User: The target is a bacterial cyclic nucleotide-binding domain-containing protein, possibly just one domain of it.

Target sequence: MQGTQGKAPESQTAQRQLQQAFPDFTEKEIAQLISYLEPRHFSRGETVWQQGDPMEYMGLLVAGVLVVKREGRFPGKNIILAILEKGSLFGEMAVAASHKHSVTIAAMEATQAYVLNSEKARQLFEQQPALAIKLLKKIVVVCGLRLQHTGSRLAELL

Starting minibinder, 63 residues: PSQELLERVRKFVAKKYGVSEDKVVLVVSYGENPDDPYASLWVFVTDKNGENHLVMKLRVPKN

Structure prediction before any mutation:
């Protein structure tokens, strides 16, 4: 009983946060995923990564707000490309490719995420292929929706 | 959200904060739930140093 509570507090917190943020995953699927994830906290104003940094992990956002931005034509001026809220993925290309980040991500407020680094992603794909396929399908849908929304905007501007 | 709605918000915020419309930055955030009929509209005002300050967040129809 006491050993279970000593192990369980971090898992119970992660389980609750991830279930709330990603209701498309079942309770069992979240429990399996947690063993591949590490908690990450970003303070208000903290940079998650800079444009040009190597891709090393993806994140699952469970609380707070991240801003996605990149340097525009004028030095020192960043263009806001997107805002990420609870239930968002970020850095998702890290599970598929080893490239540099094309954008800067920073926290607009205190932010809690769970991260899947490249090594753990490889383990997930080998050890839990059904769960890995579900995650990849979610990534494809998210990317498709983001592309669709960008395309509609461009069509209106022409 | 419709272009008409975005233009209305831009004009309103520019007038409210006493800035030209080109200092108002609108960012639409579509949640990861495709069944949500709303999106979030994040409204920033750019200061003289080029820094963006969040001044308003709205829930707006996707259309």
């Amino acid at each position: 009983m006491q050993g279970t509570q000593g192990k369980a507090p971090e898992s119970q917190t992660a389980q609750r946060q991830l279930q709330q943020a990603f209701p498309d995953f079942t309770e069992k699927e979240i429990a399996q995923l947690i063993s591949y994830l590490e908690p990450r906290h970003f303070s208000r104003g903290e940079t998650v990564w800079q444009q040009g940094d190597p891709m090393e992990y993806m994140g699952l956002l469970v609380a707070g707000v991240l801003v996605v931005k990149r340097e525009g034509r004028f030095p020192g001026k960043n263009i806001i490309l997107a805002i990420l809220e609870k239930g968002s993925l970020f850095g998702e290309m890290a599970v598929a490719a080893s490239h540099k980040h094309s954008v800067t991500i920073a926290a607009m407020e205190a932010t809690q995420a769970y991260v899947l680094n490249s090594e753990k992603a490889r383990q997930l794909f080998e050890q839990q292929p059904a769960l890995a396929i579900k995650l990849l399908k979610k990534i494809v849908v998210v990317c498709g929706l983001r592309l669709q929304h960008t395309g509609s905007r461009l069509a209106e501007l022409l | 959200p419709s272009q008409e709605l975005l233009e209305r918000v831009r004009k309103f915020v520019a007038k409210k904060y006493g800035v030209s419309e080109d200092k108002v930055v609108l960012v639409v955030s579509y949640g990861e739930n495709p069944d949500d009929p709303y999106a979030s509209l994040w409204v920033f005002v750019t200061d003289k140093n080029g820094e963006n300050h969040l001044v308003m967040k709205l829930r707006v129809p996707k259309n």

How does this design sit on the target?

Model: Its strands lie against a largely hydrophobic patch. Binder Val27, Trp42 and Phe44 together cover target Val65, Ile80, Ala82, Ile83 and Met108. Target Glu85 takes hydrogen bonds from binder Ser29 and Ser40 and pairs with binder Lys57. From a binder loop, Tyr30 and Glu32 reach a target helix at His149 and Arg146. Every structure and outcome here is a computed prediction, not a laboratory measurement.

User: What does G50M do in the binder's third strand?

Model: Gly50 only grazes target Lys77. With methionine, predicted affinity stays about level. The new side chain rests against Lys77, while binder Glu32 loses its contact with target Ser88. The starting design is kept.

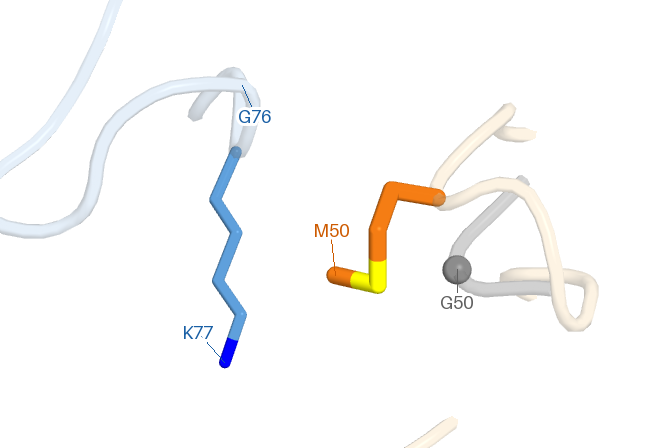
G50M near target Gly76 and Lys77, with the old side chain gray, the new one orange and target residues blue. Each close-up shows one of several predicted models, with close polar atoms joined by dashes; only those that persist from model to model count as bonds in the text.

User: And V28I/W42Y, in the first and second strands?

Model: Val28 brushes target Arg153, and Trp42 covers target Val65, Ile83, Glu85 and Met108. Predicted affinity hardly moves, so neither substitution is kept. Ile28 has no lasting contact. Tyr42 gives up Met108 but hydrogen-bonds to Glu85, and binder Glu32 gains a bond to the backbone of target Leu89. Gains and losses may cancel.

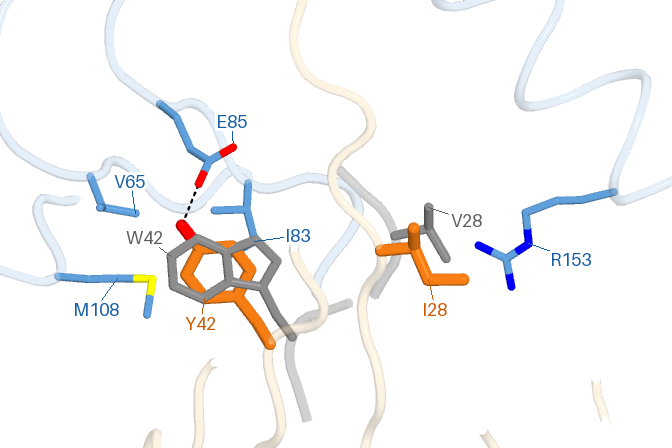
V28I/W42Y with target Val65, Ile83, Glu85, Met108 and Arg153.

User: What about F44S in the second strand?

Model: Phe44 lies against target Ile80, Ile83 and Met108. Predicted affinity falls, and the variant cannot be placed reliably. Small, polar serine probably leaves those hydrophobic side chains uncovered.

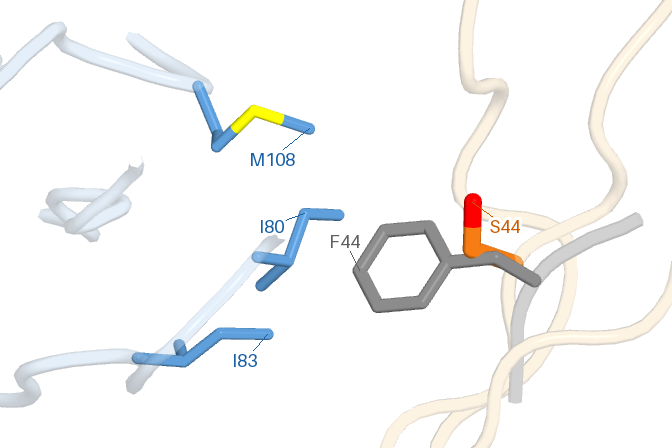
F44S with target Ile80, Ile83 and Met108.

User: How does E32W/W42K fare?

Model: Glu32 touches target Gly87, Ser88 and Val142 and forms a salt bridge with Arg146, while Trp42 sits on the hydrophobic patch. Predicted affinity falls sharply, with no dependable binding arrangement. Removing the acid and putting a charge on the patch could both hurt, but their effects cannot be separated.

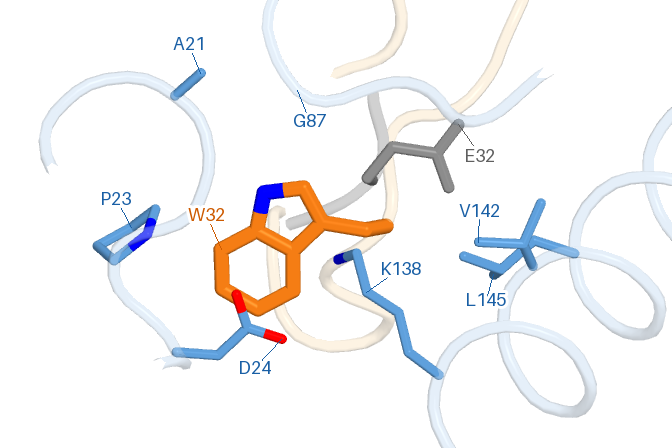
E32W with target residues including Gly87, Lys138, Val142 and Leu145.

User: What happens with Q3H/V27W?

Model: Gln3, in the binder's helix, skims target Glu156. Val27, in the first strand, nestles against target Ile80, Ala82 and Ile83. Predicted affinity falls, and the binder's placement becomes uncertain. Tryptophan may be too bulky for valine's niche, though His3 could contribute.

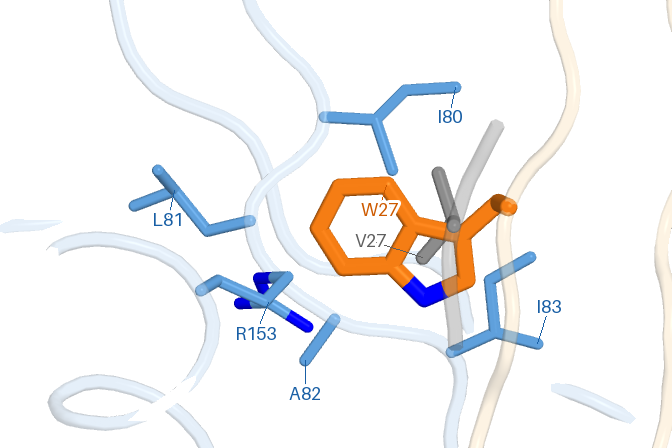
V27W with target Ile80, Leu81, Ala82, Ile83 and Arg153.

User: And V27P/S40E?

Model: Val27 occupies that same niche, and second-strand Ser40 hydrogen-bonds to target Glu85. There is a large fall in predicted affinity, and no trustworthy pose emerges. Proline may disrupt the strand, and the new glutamate may repel Glu85. The starting design remains the best design so far.

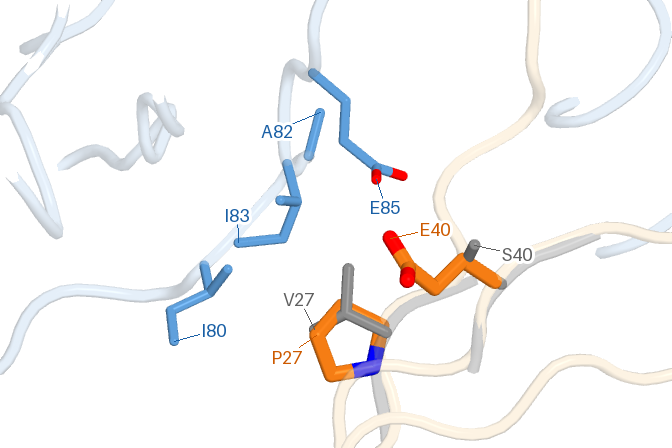
V27P/S40E laid onto the earlier design's pose, with target Ile80, Ala82, Ile83 and Glu85.

User: What does E32D/W42Y give?

Model: Glu32 pairs with target Arg146 beside Gly87, Ser88 and Val142, and Trp42 spans the patch next to target Glu85. Predicted affinity rises, making this the best design so far. Asp32 keeps the salt bridge and hydrogen-bonds to the backbone of target Leu89. Tyr42 retains tryptophan's contacts and adds a hydrogen bond to Glu85, while binder Pro34 now meets target Leu145. The shorter acid may seat the loop better. Tyrosine brought no gain alongside V28I, but neither substitution is isolated here.

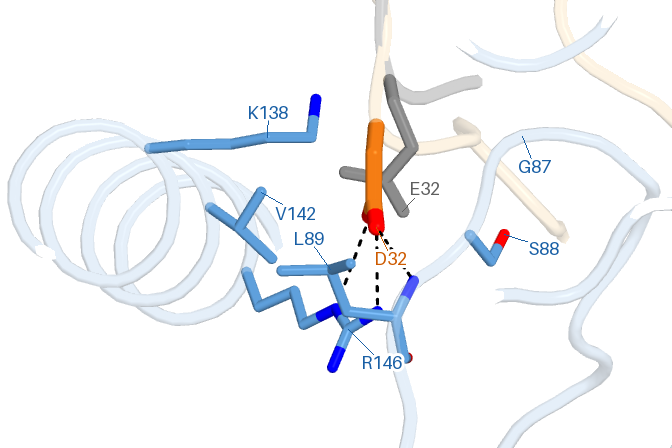
E32D with target Gly87, Ser88, Leu89, Lys138, Val142 and Arg146.

User: Building on that, what about R8A?

Model: Arg8, in the binder's helix, has no stable contact with the target. Predicted affinity is essentially unchanged. Alanine makes no contact either, and arginine stays.

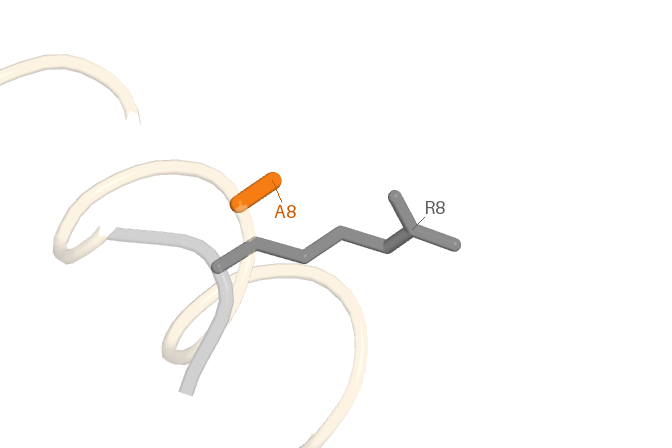
R8A, with no target residue near enough to draw.

User: What comes of Y42H?

Model: Tyr42 touches target Val65, Ile83 and Met108 and bonds to Glu85. Predicted affinity falls. His42 reaches only Ile83, and binder Ser29 also loses its bond to Glu85. The smaller, more polar ring seems unable to span the site.

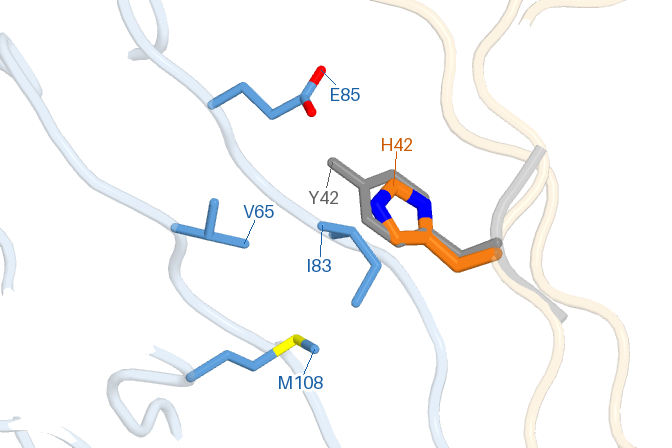
Y42H with target Val65, Ile83, Glu85 and Met108.

User: How about D22S/D36N?

Model: Both aspartates sit in binder loops without persistent target contacts. Predicted affinity rises, and the pair joins the best design so far. Ser22 and Asn36 make no lasting contacts either, so the interface does not explain the gain.

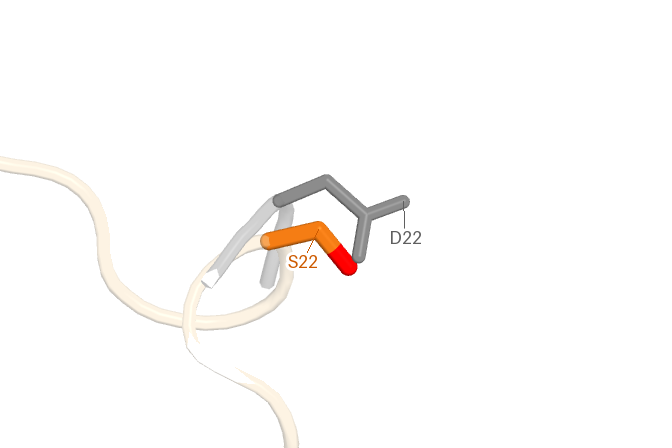
D22S, with no target residue close enough to show.

User: What does N52D do?

Model: Asn52, in the third strand, leans on target Ile80. Predicted affinity holds steady. Aspartate keeps that contact, probably because it is similar in shape, and is not carried forward.

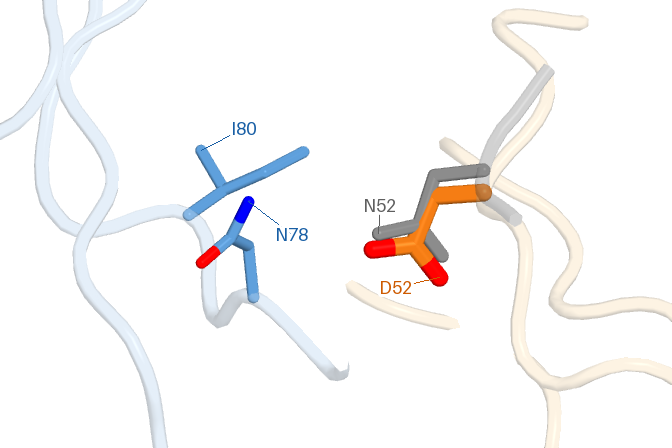
N52D with target Asn78 and Ile80.

User: And S29D/L54I?

Model: First-strand Ser29 sits against target Ile83, hydrogen-bonding to its backbone and to target Glu85. Third-strand Leu54 touches target Met108. Predicted affinity falls steeply, leaving no reliable pose. A larger, negative side chain beside Glu85 is a plausible cause, although Ile54 may share the blame.

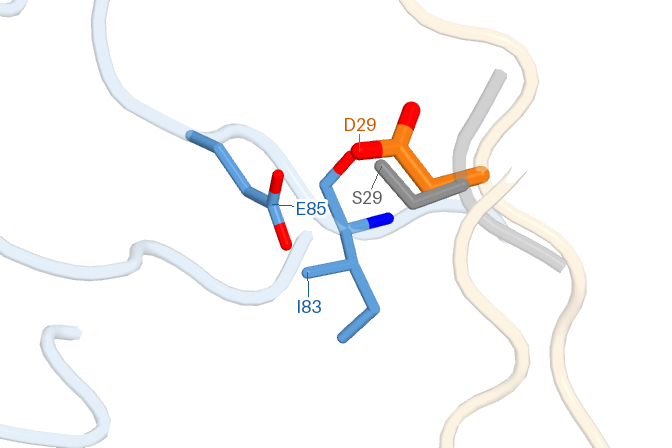
S29D with target Ile83 and Glu85.

User: How does Y42F compare?

Model: Tyr42 lays its ring on the hydrophobic patch and offers its hydroxyl to target Glu85. Without the hydroxyl, predicted affinity falls. Phe42 still touches target Val65, Ile83 and Glu85, but loses the hydrogen bond and target Met108. This suggests that the site rewards reach or polar bonding as well as an aromatic ring.

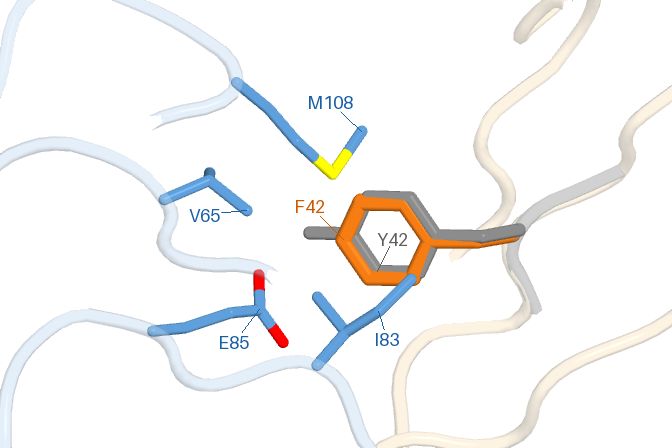
Y42F with target Val65, Ile83, Glu85 and Met108.

User: What about Y42H/N52Y?

Model: Tyr42 links the patch with target Glu85, and Asn52 contacts target Ile80. Predicted affinity falls a long way. His42 again holds only target Ile83, and binder Ser29 loses its Glu85 bond. Tyr52 keeps Ile80 and bonds to the backbone of target Asn78, yet the fall exceeds that of Y42H alone on the earlier design. The contacts do not explain the extra cost.

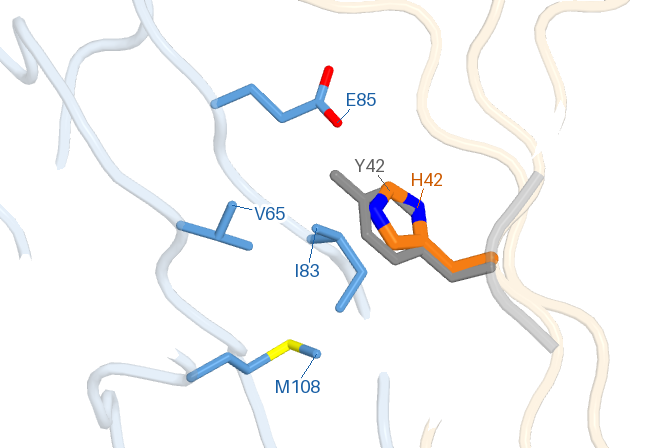
Y42H amid target Val65, Ile83, Glu85 and Met108.

User: What happens with S29L/D32N?

Model: Ser29 hydrogen-bonds to target Glu85 and the backbone of target Ile83. In the binder's loop, Asp32 touches target Ser88 and Val142, bonds to the Leu89 backbone and pairs with Arg146. Predicted affinity falls heavily, and where the binder sits becomes unclear. Leucine may crowd a spot that fits serine, and neutral asparagine cannot form a salt bridge. Either or both could be responsible.

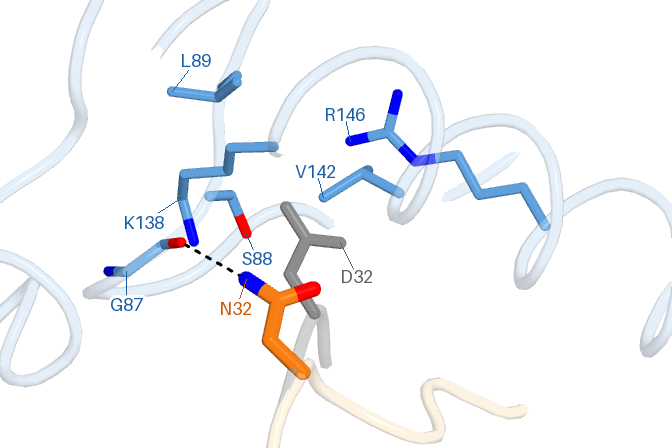
D32N with target Gly87, Ser88, Leu89, Lys138, Val142 and Arg146.

User: How does Y30I/K57R turn out?

Model: Loop residue Tyr30 rests on target His149, and third-strand Lys57 pairs with target Glu85. Predicted affinity is much the same, so the pair is set aside. Ile30 keeps His149, which binder Val28 now also touches, and Arg57 pairs with target Glu109 instead. These look like even exchanges.

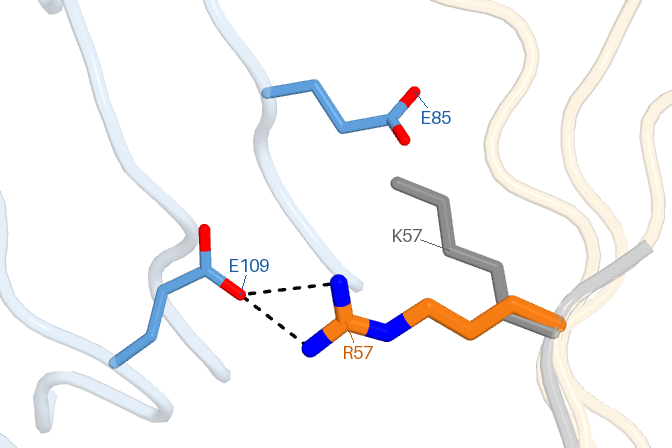
K57R with target Glu85 and Glu109.

User: And F44Y?

Model: Phe44 is surrounded by target Ile80, Ile83 and Met108. The substitution brings a large fall in predicted affinity. Tyr44 keeps Ile83 and Met108 but loses Ile80. Its hydroxyl may be costly to accommodate among nonpolar groups, and together with the serine result, this suggests a need for a sizable, wholly hydrophobic side chain.

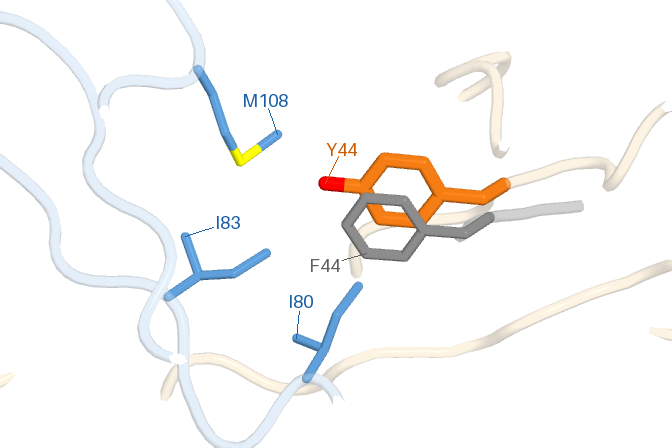
F44Y with target Ile80, Ile83 and Met108.

User: What does S29A give?

Model: Ser29 lies against target Ile83, with hydrogen bonds to that residue's backbone and to target Glu85. Predicted affinity rises, and the substitution is kept. Ala29 touches both Ile83 and Glu85 but makes neither bond. Since the variants carrying aspartate or leucine here fare badly, albeit each with a second substitution, a small side chain that fits snugly may matter more than hydrogen bonding.

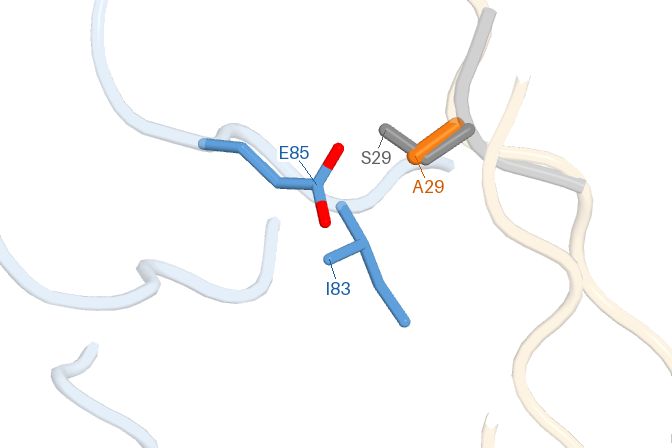
S29A with target Ile83 and Glu85.

User: Which design is best overall?

Model: The one carrying D22S/S29A/E32D/D36N/W42Y. Its predicted affinity is far above that of the starting design, and its interface is modelled with confidence.

Final sequence: PSQELLERVRKFVAKKYGVSESKVVLVVAYGDNPDNPYASLYVFVTDKNGENHLVMKLRVPKN

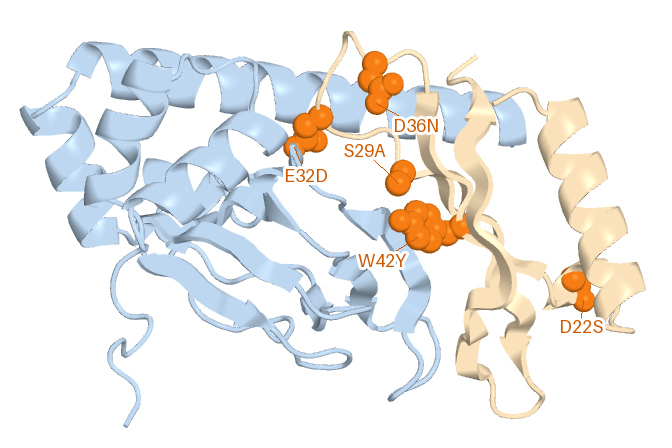
The whole final complex, with the target pale blue, the binder pale orange and the side chains that differ from the start as orange spheres.

User: So what does this target want from a binder?

Model: The predictions favor close hydrophobic cover of target Ile80, Ile83 and Met108, with a compact valine at binder position 27, a small alanine at 29 and phenylalanine at 44. At binder position 42 they favor tyrosine, whose ring spans the patch while its hydroxyl reaches target Glu85. Binder Ser40 and Lys57 give that glutamate a further hydrogen bond and a salt bridge. In the loop, the favored design has aspartate at binder position 32, engaging target Arg146 and the Leu89 backbone. Neutral residues at binder positions 22 and 36 are favored as a pair, for no reason the contacts reveal, and positions 8, 30, 50, 52 and 57 tolerate at least some change.

The clearest things to avoid, each lowering predicted affinity on its own, are serine or tyrosine at binder position 44 and histidine or phenylalanine at 42. With less certainty, because they come only in pairs of substitutions, the predictions also disfavor bulk or proline at 27, larger side chains at 29, an acid at 29 or 40 beside target Glu85, lysine at 42, and loss of the negative charge at 32.